# Designing a minibinder for ribosomal protein L25

The target is large subunit ribosomal protein L25 from Anaerobranca, or possibly one domain of it.

Target sequence: MGEIVLKAERRLKKKPNFLPGVVYGKNFTSTPVNFDLKDVKKILSSSGEKAKVQLEFENNNYSGVIKEVQWDLLNKDKPIHMDVYVVPKNEIITLNIPVIFTGIEELHGKRLILQTFKDEIEVKGKLEDIPEKIVINVSDKQKGDFIKAKDLPIPSNVVLKDSEEEIIGEILEVDTIDDTDDTTNEEKVQ

Starting binder: QEFAEYFKGMDLKEFIRFMRAMYRQMIEMAEENGESEEEVEEEFMKEFFKNLSQYLDVKEELENQ

Here is the predicted structure of the unmutated complex.
Amino acid sequence: MGEIVLKAERRLKKKPNFLPGVVYGKNFTSTPVNFDLKDVKKILSSSGEKAKVQLEFENNNYSGVIKEVQWDLLNKDKPIHMDVYVVPKNEIITLNIPVIFTGIEELHGKRLILQTFKDEIEVKGKLEDIPEKIVINVSDKQKGDFIKAKDLPIPSNVVLKDSEEEIIGEILEVDTIDDTDDTTNEEKVQ
Amino acid sequence: QEFAEYFKGMDLKEFIRFMRAMYRQMIEMAEENGESEEEVEEEFMKEFFKNLSQYLDVKEELENQ
């Protein structure tokens, strides 16, 4: 679901306010382009270097993913080149997408914590069907509960590629009941 | 020919990045076409030297203008 449009044009030479790059795909000849720098900055700041994008090129729209951003050696906040892979409309692809946990504060109030073992999952589907992230609320979990890949709210038109039984996280109890108020010990030798 | 107009405005680093993208495209197609990595590498080296020769010719022509 790439909502930000990335405008591009063929690059015969570099232009001010444009980022040079290349677009390519299985049925998309590798083409040097100039990306609209405003669009690039918006995408990088909101979605990162591996974002899904909606590429606008020669009056057509394509779904794509950023494959690589090269940064200036001396100014590490300045991109100097970007590669975008164009995904055909009906192509089934495999991507890793992040898992975001919510409800952590409620767990802490119950003296429980979430131990995470993975922060992303591998899914397969059409790019338009693959969400940017999976959000799971853990506020109602109990001590000893596992969060497995099958428990994640994966859209029905997307296939989970990780094992369904793979452990993503575990709910643990904090052993210490209060904030270290055993006064017969190391803090004071009495 | 196909890429010659693009080469006029490329420096060497940009040319290398362009060829790298072409290689990545070939790898993506190879999985669908059932080609081995060795077959893709052979085909890419042919494309690389062809495009490099054209790139150098374009740059030499521009230097002589």

All structures and changes in binding described here are computed predictions, not laboratory measurements.

## Round 1: E to D at position 32

Mutating E to D at position 32 gives a tie with the starting design in predicted binding. The binder's E32, in helix 2, forms a salt bridge with target K26, and the shorter D keeps it. Either acid appears able to reach this partner, and the starting design is retained.

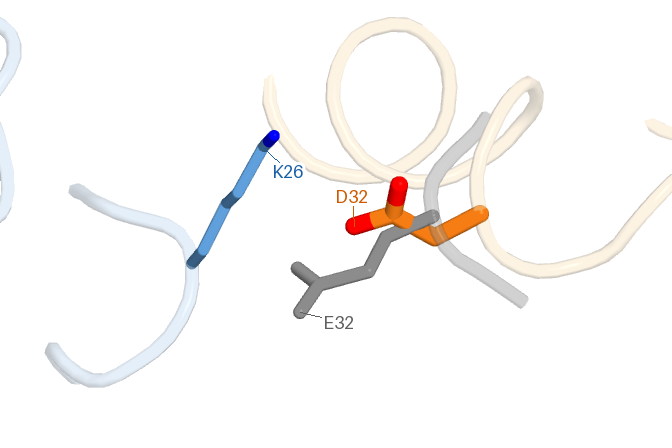
E to D at binder position 32 beside target K26, with the old side chain in gray, the new one in orange and the target in blue. Here and below, any dashes link polar atoms that lie close in one sampled model; a bond that most other predictions lack is treated as absent in the text.

## Round 2: G to D at position 9, M to Q at position 29

With G to D at position 9 and M to Q at position 29, predicted affinity is higher than for the starting design. In binder helix 1, G9 only grazes target L12. D9 lies against target K13 and engages K14 through backbone hydrogen bonds and a salt bridge, a natural match for this basic loop. In helix 2, Q29 keeps the old contact with target K26 and adds a hydrogen bond to its backbone.

The gain comes despite lost salt bridges from binder D11 to target K14 and from binder E14 to target R11. Either mutation could be responsible, and both are carried forward.

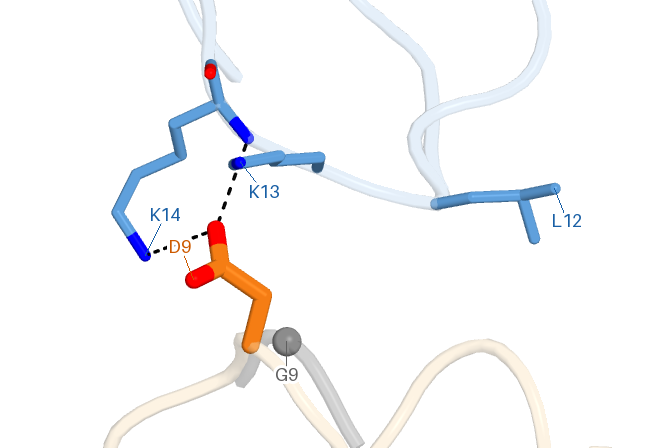
G to D at binder position 9, with target L12, K13 and K14.

## Round 3: Q to Y at position 25

The computed verdict on Y in place of Q at position 25 is strongly detrimental. The binder's Q25, in helix 2, rests against target Y24 and T29 and hydrogen-bonds to the backbone of F28 and S30. The variant has no reliable bound arrangement, so its contacts cannot be read. A rigid aromatic ring may be too large for this space, and the mutation is dropped.

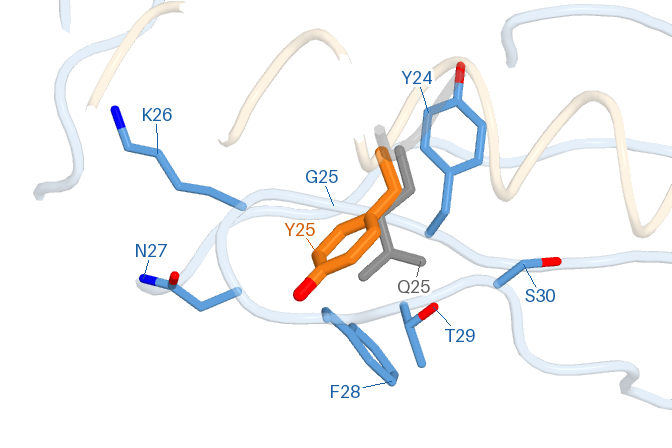
Q to Y at binder position 25, with the target stretch from Y24 to S30.

## Round 4: E to Q at position 14

After mutation of E to Q at position 14, binding is expected to deteriorate sharply. In the best design so far, E14 of helix 2 lies against target K14 and forms a salt bridge with it. With Q, the binder cannot be placed with confidence. The amide has nearly the same size as the acid, which suggests that the negative charge is what matters. E14 stays.

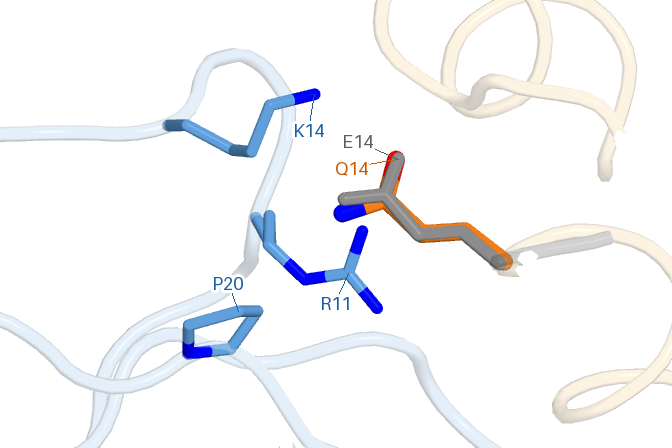
E to Q at binder position 14, overlaid on the earlier design's pose, with target R11, K14 and P20.

## Round 5: R to K at position 17

The binder with R to K at position 17 is predicted to fall far short of the best design so far. Both side chains reach from helix 2 to target Q70 and H81, and K even adds a hydrogen bond to Q70. Elsewhere, binder D9 loses its salt bridge to target K14.

These changes do not readily explain so large a loss. Possibly the flat guanidinium group of R covers this surface better than the narrow tip of K. The mutation is set aside.

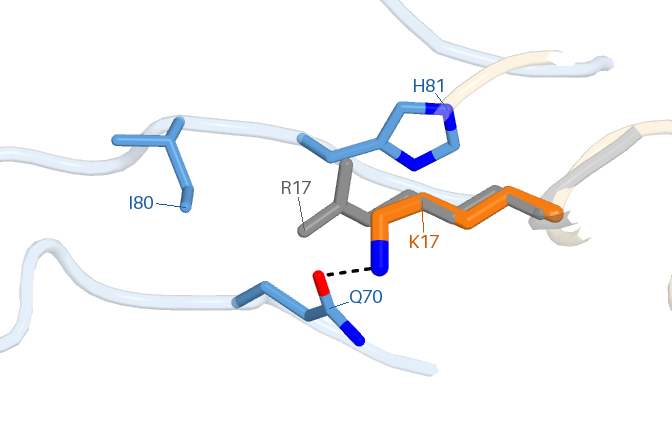
R to K at binder position 17, with target Q70, I80 and H81.

## Round 6: F to D at position 18, A to L at position 21

Combining F to D at position 18 with A to L at position 21 costs much of the predicted affinity. Both sit in binder helix 2, where F18 covers target S30 and P32, and A21 meets target V22. No dependable complex emerges for the variant. Burying a charge where a ring used to sit could be costly, and so could crowding a larger side chain against V22, but the effects cannot be separated. Neither mutation is kept.

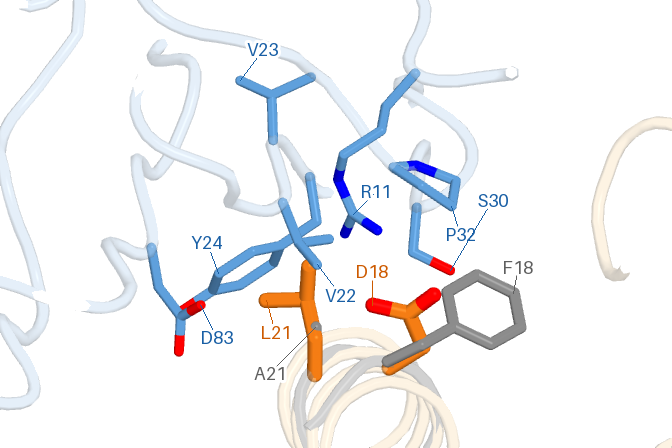
F to D at binder position 18 and A to L at position 21, overlaid on the earlier design's pose, near target V22, Y24, S30 and P32.

## Round 7: E to T at position 14

Mutating E to T at position 14 leaves a large predicted advantage with the best design so far. The variant's placement on the target is uncertain. T is short and neutral, so it cannot replace the salt bridge to target K14. Since Q also fares poorly here, lost charge is the simplest shared explanation, and E14 is again retained.

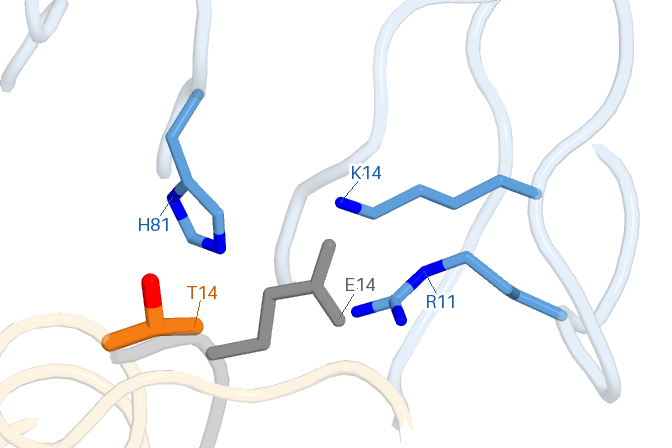
E to T at binder position 14, with target R11, K14 and H81.

## Round 8: R to K at position 20

With R to K at position 20, modelled affinity is similar to that of the best design so far. The binder's R20, in helix 2, forms salt bridges with target E68 and D83, whereas K20 only brushes E68 and Q70. Those bridges therefore seem dispensable, at least while a positive charge remains near the acidic patch. The design keeps R20.

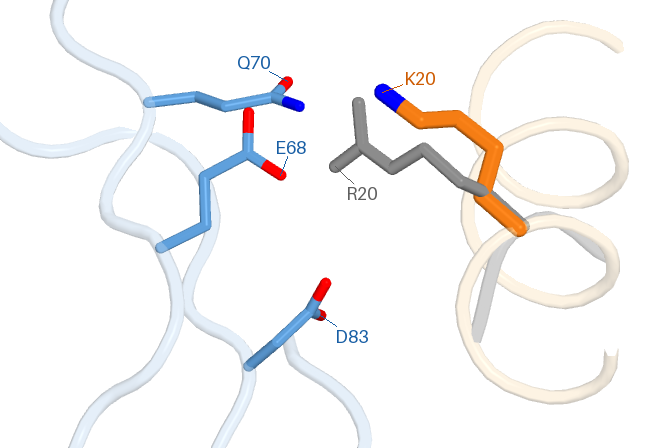
R to K at binder position 20, with target E68, Q70 and D83.

## Round 9: R to G at position 17, Q to R at position 29

Together, R to G at position 17 and Q to R at position 29 are predicted to be highly detrimental. Beforehand, binder R17 covers target Q70 and H81, and binder Q29 hydrogen-bonds to the backbone of target K26. Afterwards, the binding mode is unresolved. G removes a packing side chain and may loosen helix 2, while R could be repelled by K26. Either might account for the loss, and both are discarded.

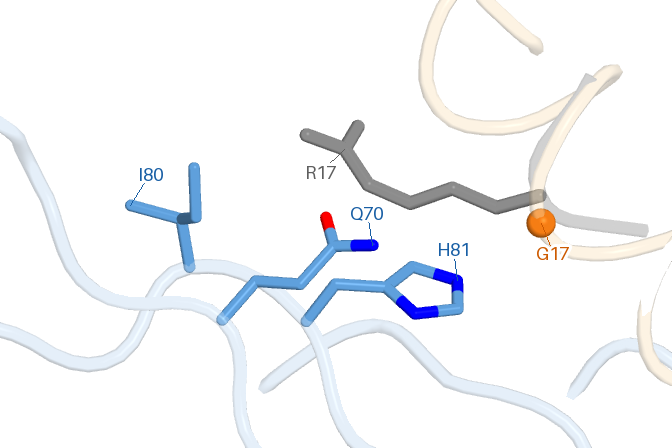
R to G at binder position 17, with target Q70, I80 and H81.

## Round 10: Q to G at position 25

For Q to G at position 25, binding is expected to improve over the best design so far. The binder gives up its hydrogen bonds to the backbone of target F28 and S30, leaving only light contact with target Y24 and G25. Elsewhere, binder F18 now reaches target V22, and binder Q29 hydrogen-bonds to the backbone of target N27.

Removing the side chain may let helix 2 settle more closely, an idea that also fits the poor result with bulky Y. Hydrogen bonds at one position can be worth less than a better fit around it. The mutation is carried forward.

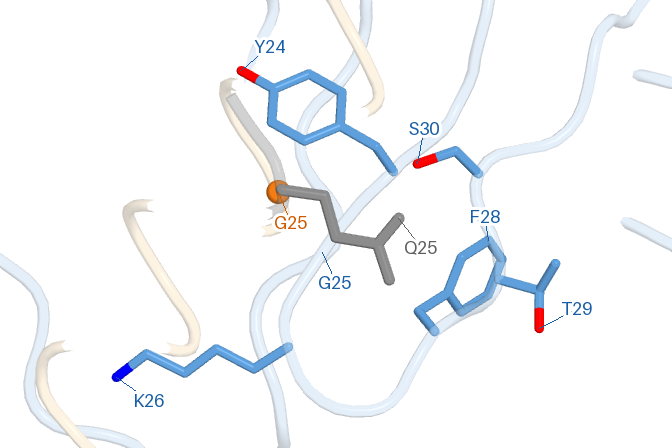
Q to G at binder position 25, with target Y24, G25, K26, F28, T29 and S30.

## Round 11: E to K at position 42

The binder with E to K at position 42 matches the best design so far in predicted binding. This position lies in helix 3, and neither side chain makes lasting contact with the target. That probably explains why even a charge reversal is tolerated. The mutation is not adopted.

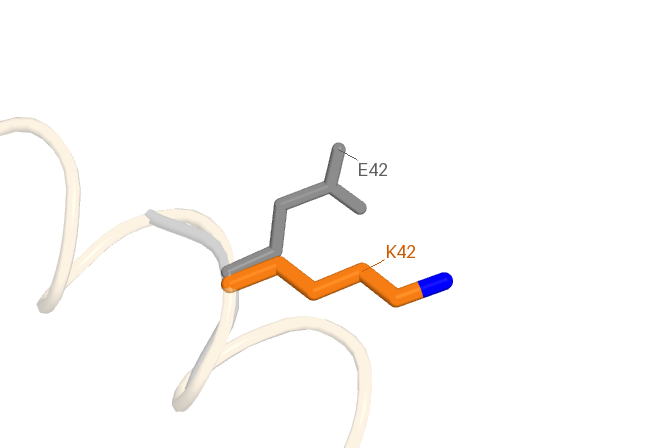
E to K at binder position 42, with no target residue near enough to draw.

## Round 12: R to L at position 20, E to R at position 32

With R to L at position 20 and E to R at position 32, predicted affinity is far lower. L20 loses the salt bridge to target E68 and finds no stable partner. Binder E32 by now sits near the like-charged target E91; R32 forms a salt bridge with that residue but brings its positive charge close to target K26.

Contacts also disappear between binder Y6 and target R10, binder E28 and target K26, and binder Q29 and target N27. Lost charge at 20, repulsion at 32 or both may be responsible. The pair is rejected.

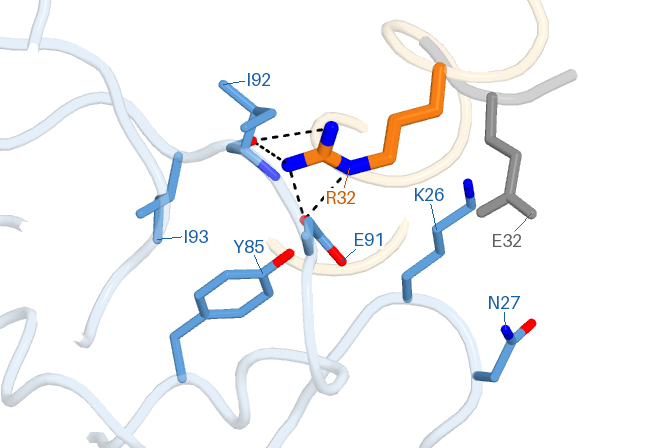
E to R at binder position 32, near target K26, N27, Y85 and E91.

## Round 13: Y to T at position 6, M to G at position 22

The computed verdict on Y to T at position 6 with M to G at position 22 is severely detrimental. In binder helix 1, Y6 spreads across target R10, R11, L12, T31 and P32. The smaller T retains the P32 contact and hydrogen-bonds to the R11 backbone. Binder F3 shifts from target T29 to P32, and binder E14 and R17 lose some contact too.

Position 22 hardly meets target S30 in either form, although G could destabilize helix 2. Loss of the ring is thus a plausible cause, but it is not isolated. Both mutations are dropped.

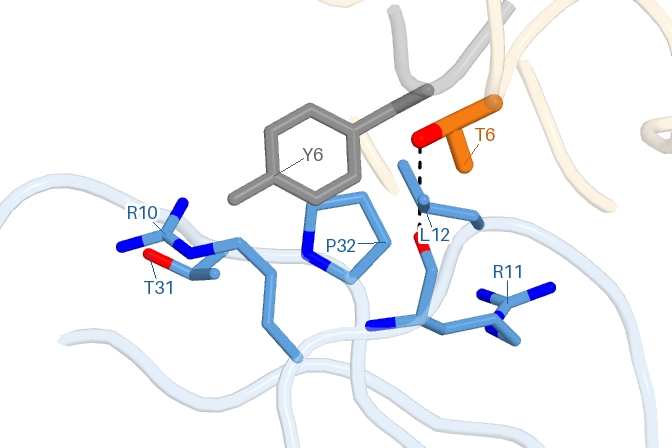
Y to T at binder position 6, with target R10, R11, L12, T31 and P32.

## Round 14: F to W at position 18

For F to W at position 18, binding is predicted to deteriorate. W keeps the contacts with target V22, S30 and P32, extends to T31 and adds hydrogen bonds to S30. Binder E14 also regains its salt bridge to target R11. These richer contacts do not explain the decline; perhaps the larger ring fits only with some strain. F18 stays.

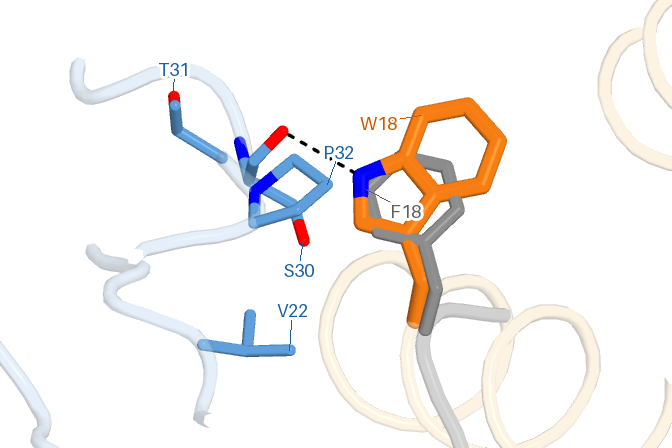
F to W at binder position 18, with target V22, S30, T31 and P32.

## Round 15: E to S at position 32

The binder with E to S at position 32 is modelled as roughly equal to the best design so far. S removes the negative charge near target E91, and it touches and hydrogen-bonds to target K26. Taken with the earlier tie for D, this suggests that the position contributes little when it is acidic or small and polar. E32 is retained.

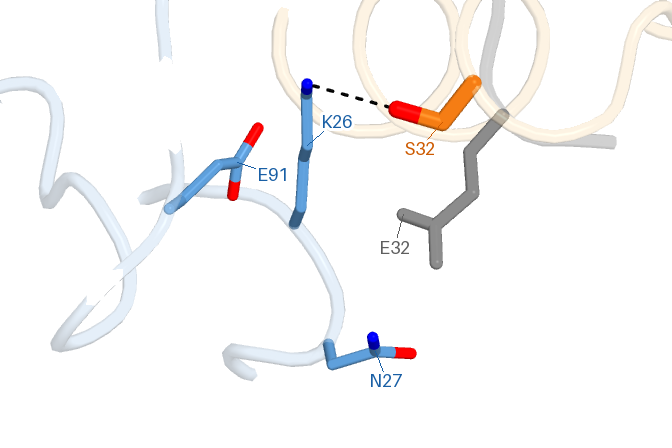
E to S at binder position 32, with target K26, N27 and E91.

## Round 16: D to W at position 9

On mutation of D to W at position 9, the binder loses a great deal of predicted affinity. W lies against target L12 and K13 but gives up the salt bridge and backbone hydrogen bonds to K14. Binder Y6 also loses its packing against target R10 and T31, although binder E14 gains a salt bridge to target R11. The bulky ring seems a poor substitute for polar bonds to this loop, and it may disturb the seating of helix 1. D9 stays.

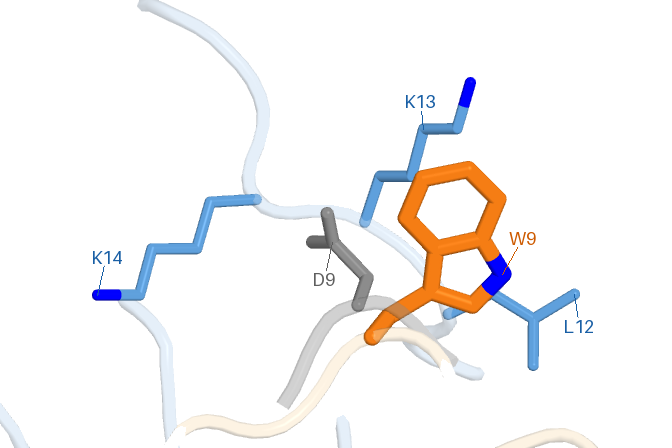
D to W at binder position 9, with target L12, K13 and K14.

## Round 17: R to F at position 17

Mutating R to F at position 17 gives the variant a predicted advantage over the best design so far. F still covers target Q70 and H81, though the hydrogen bond to Q70 is gone, and binder E14 gains a salt bridge to target R11.

Positive charge is evidently unnecessary here. F and R share a flat face that K lacks, so shape may be what this surface rewards. The mutation is carried forward.

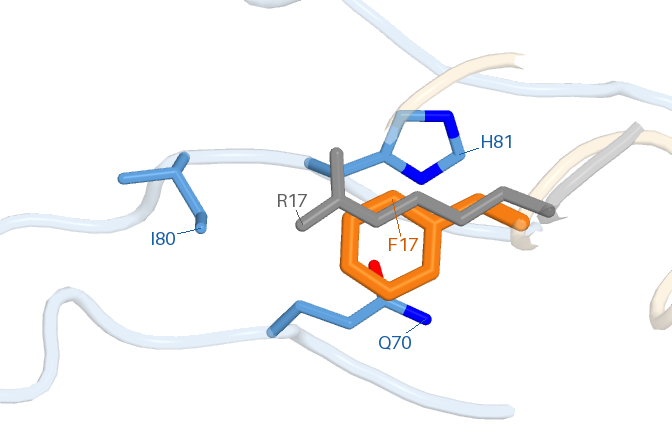
R to F at binder position 17, with target Q70, I80 and H81.

## Round 18: K to E at position 13, E to G at position 28

With K to E at position 13 and E to G at position 28, both in helix 2, predicted affinity is lower. Binder position 13 only skims target I80 before and after. Binder E28 rests against target K26 and Y85, and G gives up most of that contact while removing a like charge near E91. The salt bridge from binder E14 to target R11 also disappears. Lost packing may contribute, but so may the charge reversal next to E14. Neither mutation is kept.

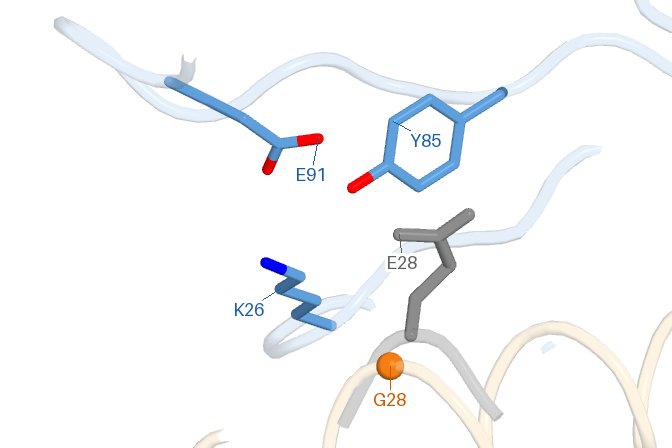
E to G at binder position 28, with target K26, Y85 and E91.

## The resulting design

The best design overall comes from round 17, and it is predicted to bind far better than the start, with a confidently modelled interface. It carries G to D at position 9, R to F at position 17, Q to G at position 25 and M to Q at position 29.

Final binder: QEFAEYFKDMDLKEFIFFMRAMYRGMIEQAEENGESEEEVEEEFMKEFFKNLSQYLDVKEELENQ

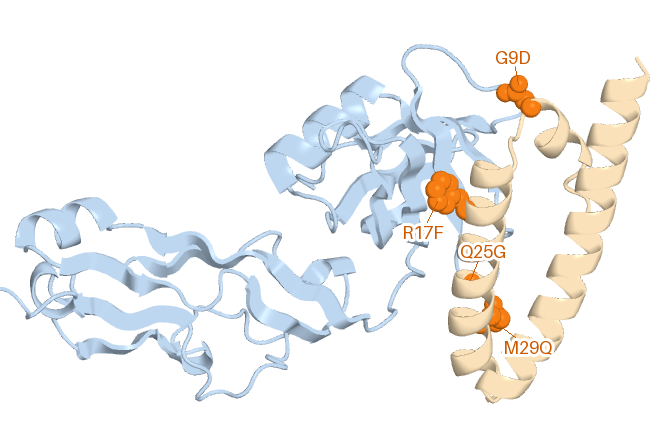
The whole final complex, with the target in pale blue, the binder in pale orange and the side chains that differ from the start as orange spheres.

## What this target wants from a binder

The predictions favor acids at binder positions 9 and 14, facing the target's basic loop from R11 to K14. Along helix 2, they favor F at 17 against target Q70 and H81, F at 18 against target V22, S30 and P32, and G at 25, where room appears limited.

The modelled interface also uses an aromatic Y6, a small A21, the long side chain of E28 and a hydrogen-bonding Q29 on the binder, although these positions are changed only in paired mutations. Binder R24 forms salt bridges with target E68 and D83 but is untested. There is more freedom at binder position 20, which accepts K, at 32, which accepts D or S, and at 42, outside the interface.

The predictions argue against neutral Q or T at 14, K at 17, W at 9 or 18, and Y at 25. Overall, they favor complementary charge at the target's loop and a close, uncrowded fit along helix 2, even at the price of some hydrogen bonds.